Student: The target is the RCK C-terminal domain of the uncharacterized Rhodopirellula baltica transporter RB4869: LQDTAEPVVDADRERRYVVVTSPEIYGRTLKELRLRSKYGVTIVRVQRHDVEFVPSARTRIEFGDGLVAVGEPDALAKIANAVGH

The starting nanobody is: QVQLVESGGGLVQAGGSLRLSCAASGFTFSIYLMGWYRQAPGKQRELVAAISSGGVIKYADFVEGRFTISRGNAKNTVYLQMNSLSVEDTAVYYCATNVIISLTSGRWYWGQGTQVTVSS

The two are predicted to dock like this:
Amino acid sequence: LQDTAEPVVDADRERRYVVVTSPEIYGRTLKELRLRSKYGVTIVRVQRHDVEFVPSARTRIEFGDGLVAVGEPDALAKIANAVGH
Amino acid sequence: QVQLVESGGGLVQAGGSLRLSCAASGFTFSIYLMGWYRQAPGKQRELVAAISSGGVIKYADFVEGRFTISRGNAKNTVYLQMNSLSVEDTAVYYCATNVIISLTSGRWYWGQGTQVTVSS
């Protein structure tokens, strides 16, 4: 009996660049923000000043950070509003 | 294209004041955050103060009420009023912003910096 592979998630996931200005966001780690559980959004890259890096759960988000977020379009729109700009 | 030009730095005695200005051009100033950052020799660049397009202000803890950031959207200029300066404030001060280039990308832009030197 062969395992059925899970479908590739999913043609509806997009990438969005958002800039952090909300005090509800900066100063917190990605673990504390729980963006994946709350919105289904994963932060795949942080652009901080002149560097880009892949964040970990322990990465603390700073004011002005550019975040590359991946998720469904509606969730990305909510994150863009919540994160600031 | 995008340009940020700082001015107002200089030599000042401890306890003194300086006002920094940053003239911005080449982007829609009023819809982007603006920030002041500083870098002392041998140290990493660090946030001093920032102000969002909606007026949300963030100060670094070391500012301790001594500095005030403001923006004049009609003049495309961001300001940093620096009071009660100490030797530890000696650094190059940079104006910066993070401009969204597309839905999927952005870019940090920096001015050339203005030197602030505080003597005891």

Numbering each chain sequentially, with no antibody scheme, where do they meet?

Tutor: The structures and binding outcomes here are all computed, not measured. The binder's CDR3 lies against target strand residues R15, Y17, V19, Q47 and G64. CDR1 and CDR2 meet target loop residues T21, P23, Y26, F63 and H85, while framework residues Y37 and W110 rest against target H49.

Student: Binder S53 in CDR2 hydrogen-bonds to the backbone of target H85. What does S53→Y do?

Tutor: Predicted binding is reduced. Tyrosine leans against H85 but gives up the hydrogen bond, apparently a poor trade.

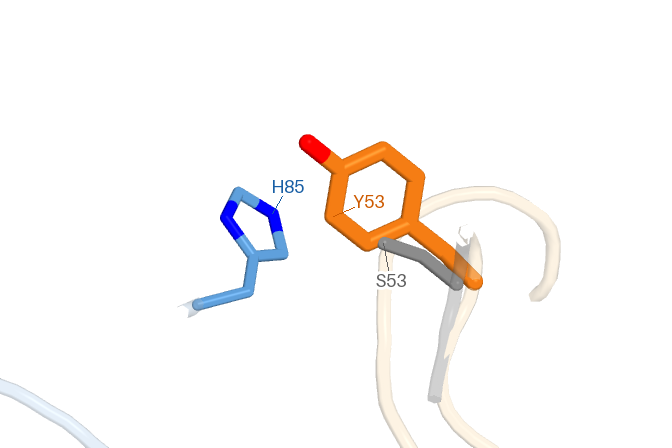
S53→Y beside target H85, with the old side chain gray, the new one orange and target residues blue. Dashes in these pictures mark polar contacts in a single prediction; the discussion ignores those that don't recur across predictions.

Student: In CDR3, N98 touches target Y17 and V19 and hydrogen-bonds to Y17 and the G64 backbone. The backbone of binder G106 bonds to target Q47. What about N98→Q/G106→S?

Tutor: That is a large predicted loss, with no reliable binding arrangement. Both residues grow, which may disturb closely fitted hydrogen bonds, but their effects can't be separated.

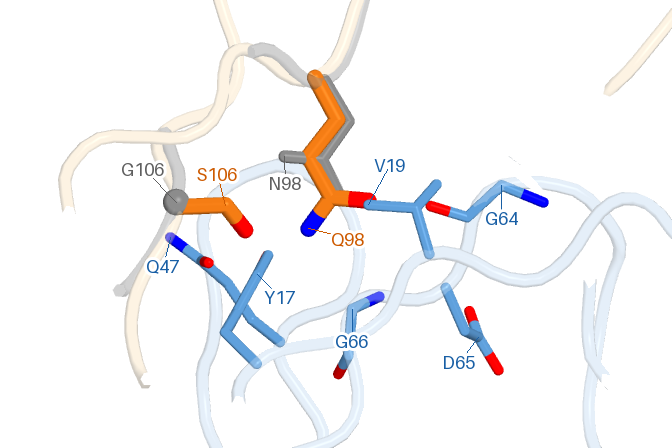
N98→Q/G106→S laid onto the earlier pose, near target Y17, V19, Q47 and G64.

Student: L33 in CDR1 sits against target T21 and F63. How does L33→N fare?

Tutor: The modelled interaction gets much weaker, and the binder's placement becomes uncertain. A polar amide probably suits this nonpolar patch poorly.

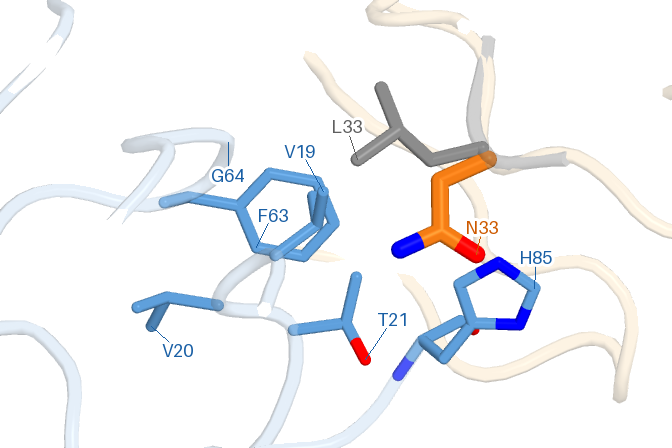
L33→N superimposed on the earlier pose, near target V19, T21 and F63.

Student: R107 in CDR3 only grazes target Y17 and Q47. And R107→I?

Tutor: Predicted binding is essentially unchanged, so the starting design remains the incumbent. Isoleucine just brushes Q47, suggesting this side chain contributes little.

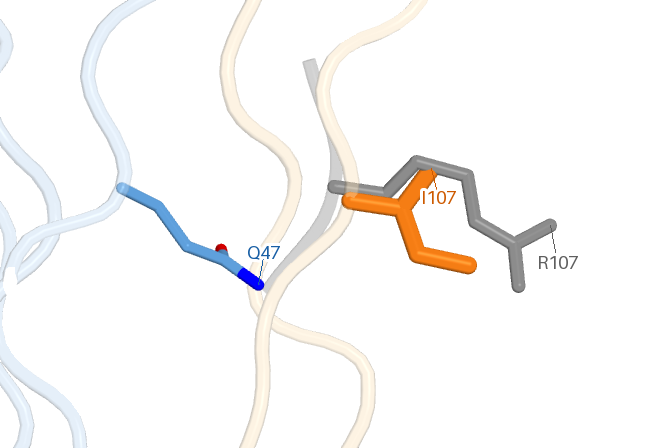
R107→I beside target Q47.

Student: I100 in CDR3 contacts target Y17 and V19. What happens with I100→L?

Tutor: The calculation disfavors it. Leucine keeps Y17 but loses V19, and binder V56's contact with target P23 and binder N98's bond to target G64 also go. Branching seems to matter even at equal size.

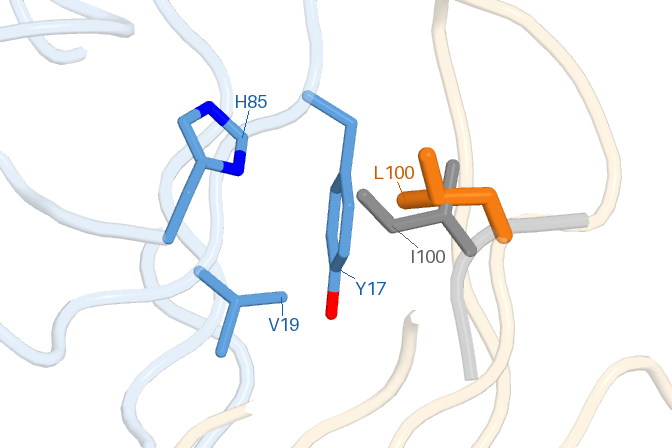
I100→L with target Y17, V19 and H85.

Student: L103 in CDR3 makes a backbone-to-backbone hydrogen bond with target Y17. What about L103→E?

Tutor: Predicted binding is improved, and this variant becomes the incumbent. The same bond persists, so the contacts don't explain the gain. Attraction between glutamate and nearby target R16 is one possibility.

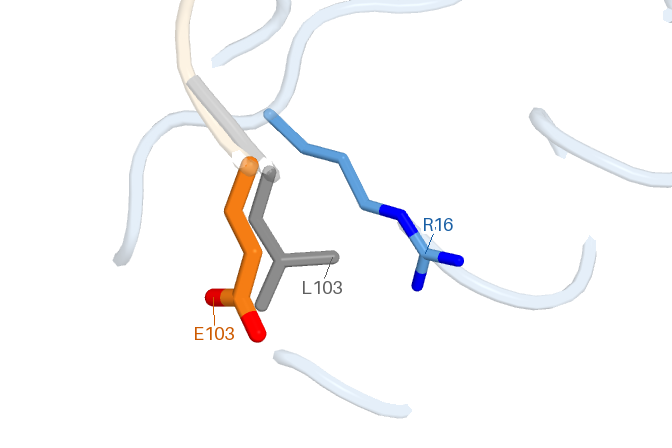
L103→E beside target R16.

Student: Y32 in CDR1 has no consistent target contact. What does Y32→W do?

Tutor: It is expected to reduce affinity. Tryptophan reaches target H85, so an added contact need not help. The source of the loss is unclear.

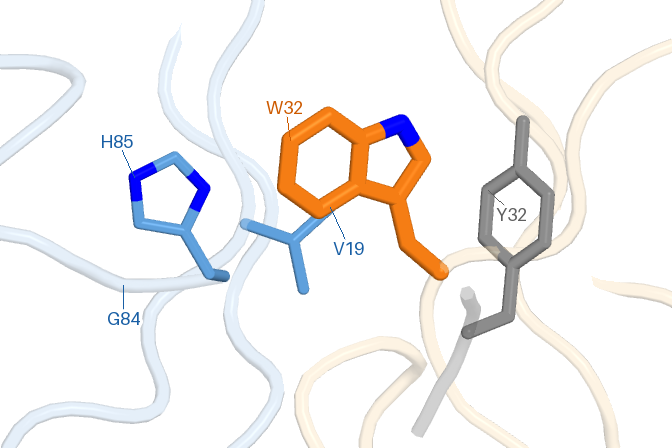
Y32→W with target V19, G84 and H85.

Student: And Y32→L/G106→L, changing that tyrosine along with the glycine bonded to target Q47?

Tutor: Predicted binding falls sharply, and no dependable complex emerges. Leucine may crowd the space beside Q47, though either substitution could be responsible.

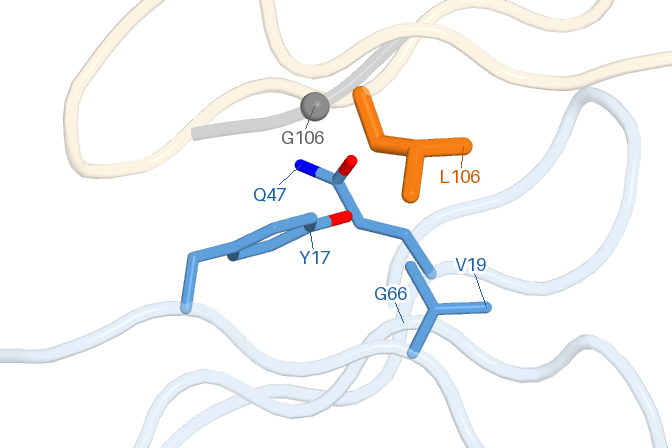
G106→L among target Y17, V19, Q47 and G66.

Student: K58 in CDR2 lies against target Y26 and F63, while binder N98 bonds to target Y17 and G64. How does K58→Y/N98→L compare?

Tutor: The modelled interaction gets weaker. Y58 keeps both neighbours, and L98 touches target Y17 and V19 without either hydrogen bond. Binder L33 and W108 also lose target T21 and G64, respectively. The missing bonds are a plausible cause, but aren't isolated.

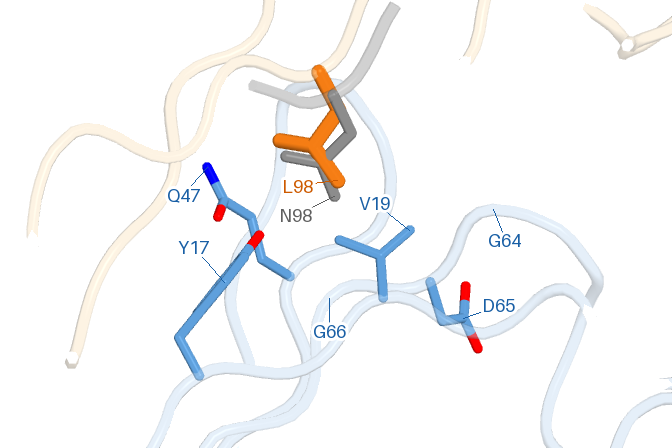
N98→L with target Y17, V19 and G64.

Student: W108 in CDR3 covers target Q47, H49 and G64. What about K58→Y/W108→A?

Tutor: It is strongly disfavored, leaving no trustworthy pose. Removing the broad indole ring probably costs much of the packing, although K58→Y's share is unknown.

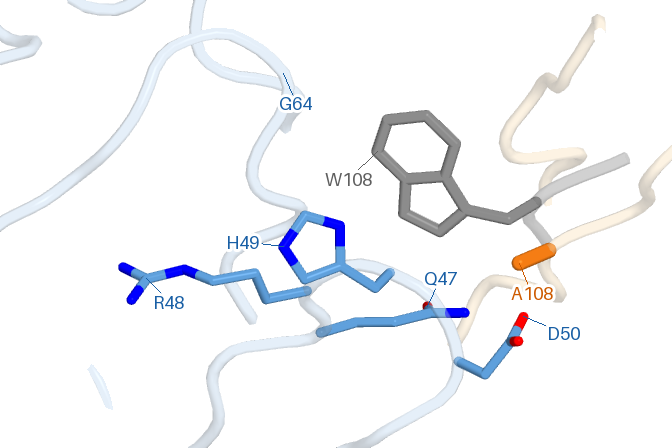
W108→A with target Q47, R48, H49 and G64.

Student: I31 in CDR1 skims target H85, and binder G106 still bonds to target Q47. What does I31→H/G106→V give?

Tutor: A large predicted loss, without a settled binding mode. Replacing G106 is a recurring suspect, though again a second substitution accompanies it.

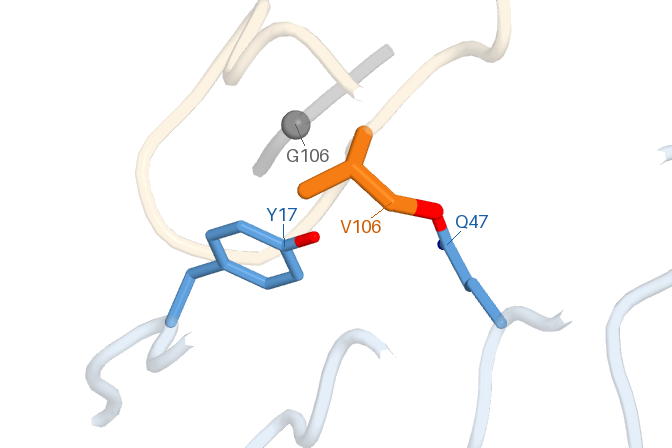
G106→V near target Y17 and Q47.

Student: A50 in CDR2 touches target F63. And A50→Y?

Tutor: Predicted binding is reduced. Tyrosine still meets F63, and binder L33 even gains target V19, so the contacts leave this unexplained. The ring may be awkward to accommodate.

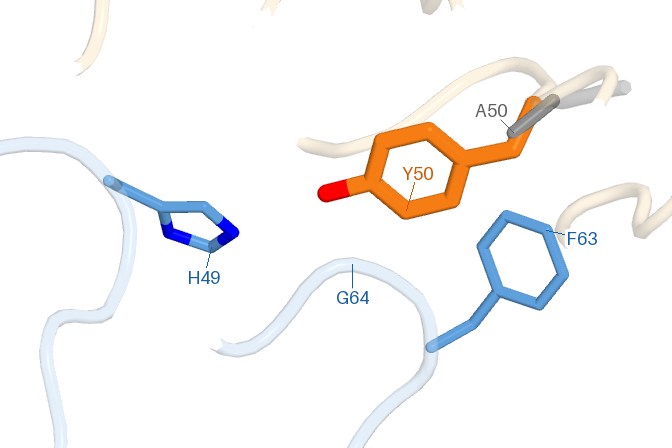
A50→Y with target H49, F63 and G64.

Student: Also in CDR2, I51 grazes target F63 and V56 rests on target P23. What about I51→L/V56→I?

Tutor: The calculation favors the pair, which joins E103 in the incumbent. L51 still only grazes F63, I56 keeps P23, and binder G54 gains a backbone-to-backbone bond with target H85. The loop may sit better, but neither substitution can be credited alone.

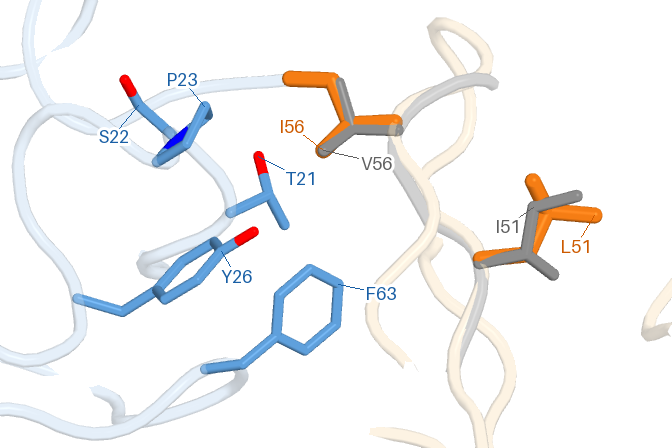
I51→L/V56→I with target P23, Y26 and F63.

Student: L51 has just that marginal contact with target F63. What does L51→Y do?

Tutor: The modelled interaction stays about level, so L51 is kept. Tyrosine finds no lasting target contact, which may explain the tolerance, although binder G106's bond to target Q47 drops out.

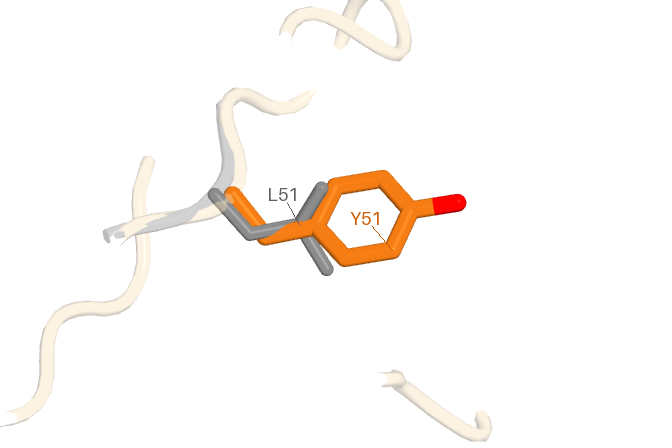
L51→Y, with no target residue near enough to draw.

Student: What about G106→F alone, at the glycine whose backbone bonds to target Q47?

Tutor: It is expected to reduce affinity greatly, and the binder can't be placed reliably. This isolates position 106. Together with the serine, leucine and valine variants, it suggests that there is no room for a side chain, or that the loop needs glycine's backbone freedom.

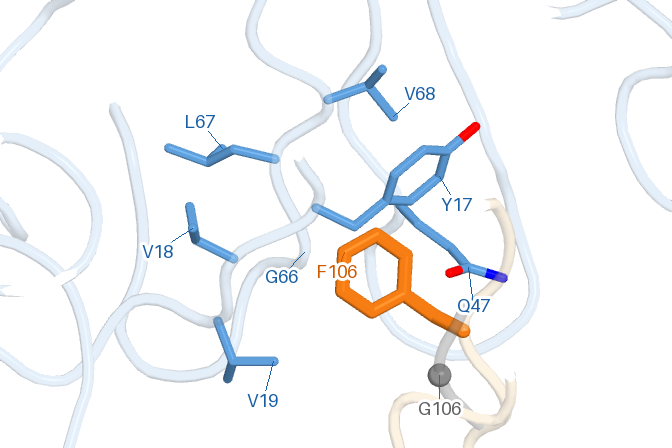
G106→F among target Y17, V19, Q47, G66 and V68.

Student: Binder L33 contacts target T21 and F63, and S52 in CDR2 also touches T21. How does L33→I/S52→F fare?

Tutor: The modelled interaction gets much weaker, with no convincing pose. Phenylalanine might collide near T21, or isoleucine's branching might fit poorly.

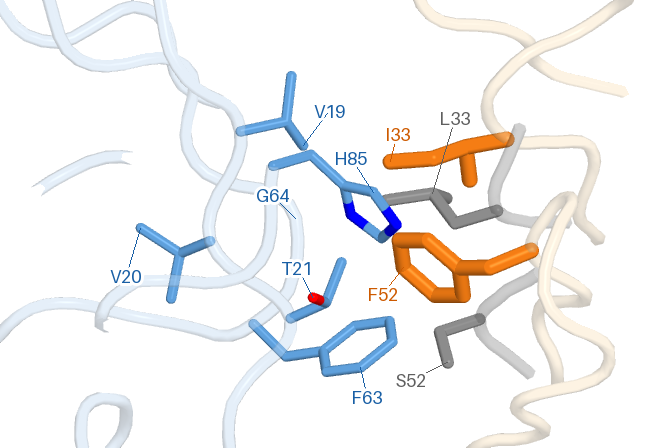
L33→I/S52→F with target V19, T21, F63 and H85.

Student: In the incumbent, S53 only brushes target H85, as R107 does target Y17 and Q47. What about S53→Q/R107→L?

Tutor: Predicted binding is greatly reduced. Q53 has no stable contact, and L107 hardly reaches Q47. Binder I56 loses target P23, and binder N98 loses its packing against target Y17 and V19. One or both substitutions may shift the wider interface.

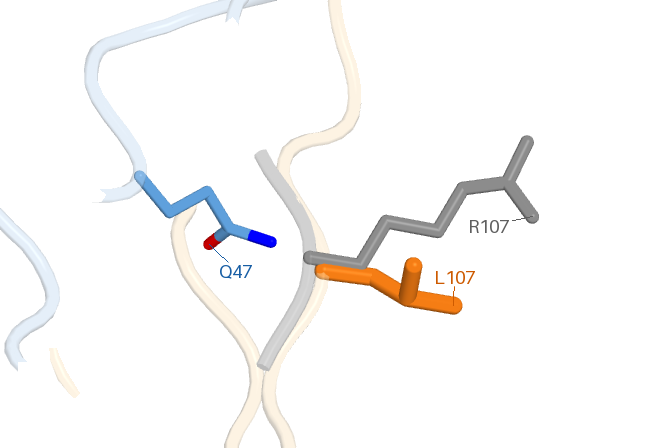
R107→L beside target Q47.

Student: And L33→F, at the leucine against target T21 and F63?

Tutor: That brings a large predicted gain and a new incumbent. F33 keeps both contacts and adds target V19 and G64. Binder W108 gains a bond to the target's Q47 backbone and contact with R48, though binder G54 loses its bond to target H85. The ring probably fills a nonpolar patch that leucine only partly covers.

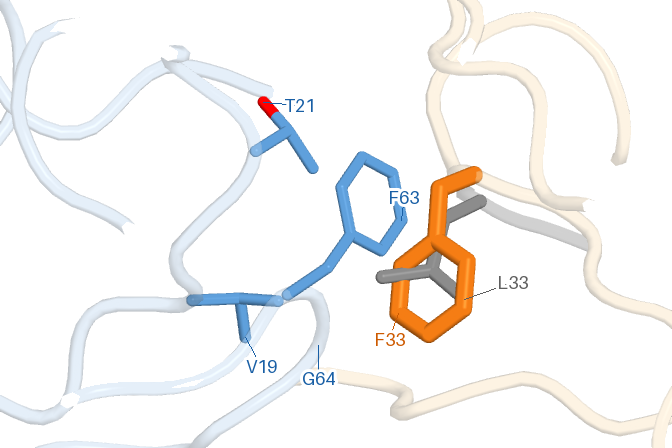
L33→F with target V19, T21, F63 and G64.

Student: With F33 spanning target V19, T21, F63 and G64, what does F33→N do?

Tutor: The calculation strongly disfavors it, so F33 stays. Asparagine retains only T21, and binder S53 loses a backbone bond with target H85. As with L33→N, a small polar group seems unable to cover this surface.

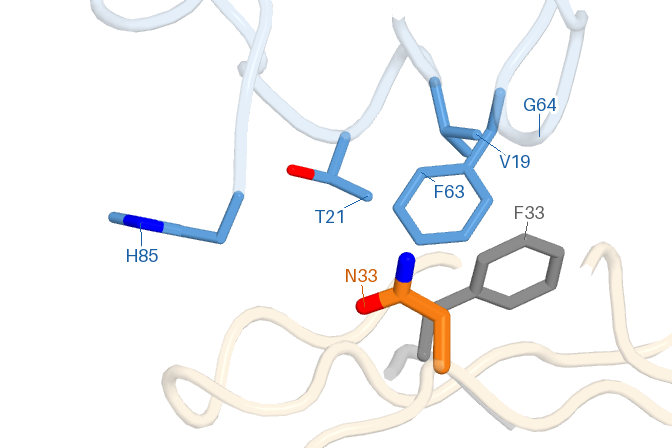
F33→N with target V19, T21, F63, G64 and H85.

Student: Which design comes out best overall?

Tutor: The one carrying L33→F/I51→L/V56→I/L103→E, with a confidently modelled interface and predicted binding far better than at the start: QVQLVESGGGLVQAGGSLRLSCAASGFTFSIYFMGWYRQAPGKQRELVAALSSGGIIKYADFVEGRFTISRGNAKNTVYLQMNSLSVEDTAVYYCATNVIISETSGRWYWGQGTQVTVSS

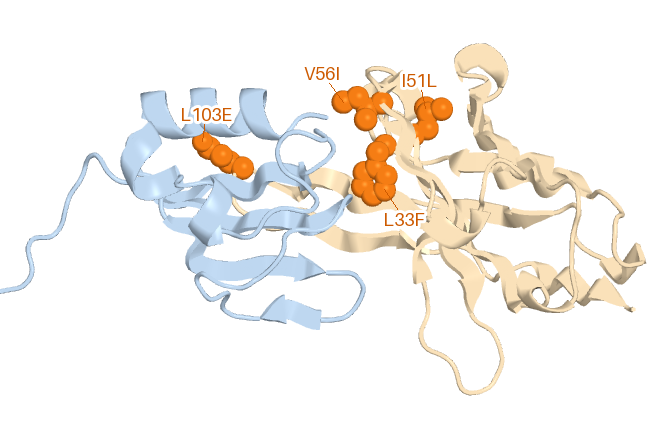
The final complex, with the target pale blue, the binder pale orange and the substituted side chains as orange spheres.

Student: So what does this target want from a binder?

Tutor: The predictions favor phenylalanine at binder position 33, covering target V19, T21, F63 and G64. In CDR3 they favor glycine at 106 and isoleucine at 100. Paired substitutions also suggest keeping N98's amide for target Y17 and G64, and W108's ring across target Q47 to H49. Glutamate is favored at binder position 103, as are L51 and I56 together.

Binder positions 51 and 107 each tolerate the single substitution tried. The predictions argue against a small polar residue at 33, any side chain at 106, and bulkier aromatics at 32, 50 or 53. Extra bulk seems to pay where it covers the target's nonpolar patch while preserving CDR3's hydrogen bonds.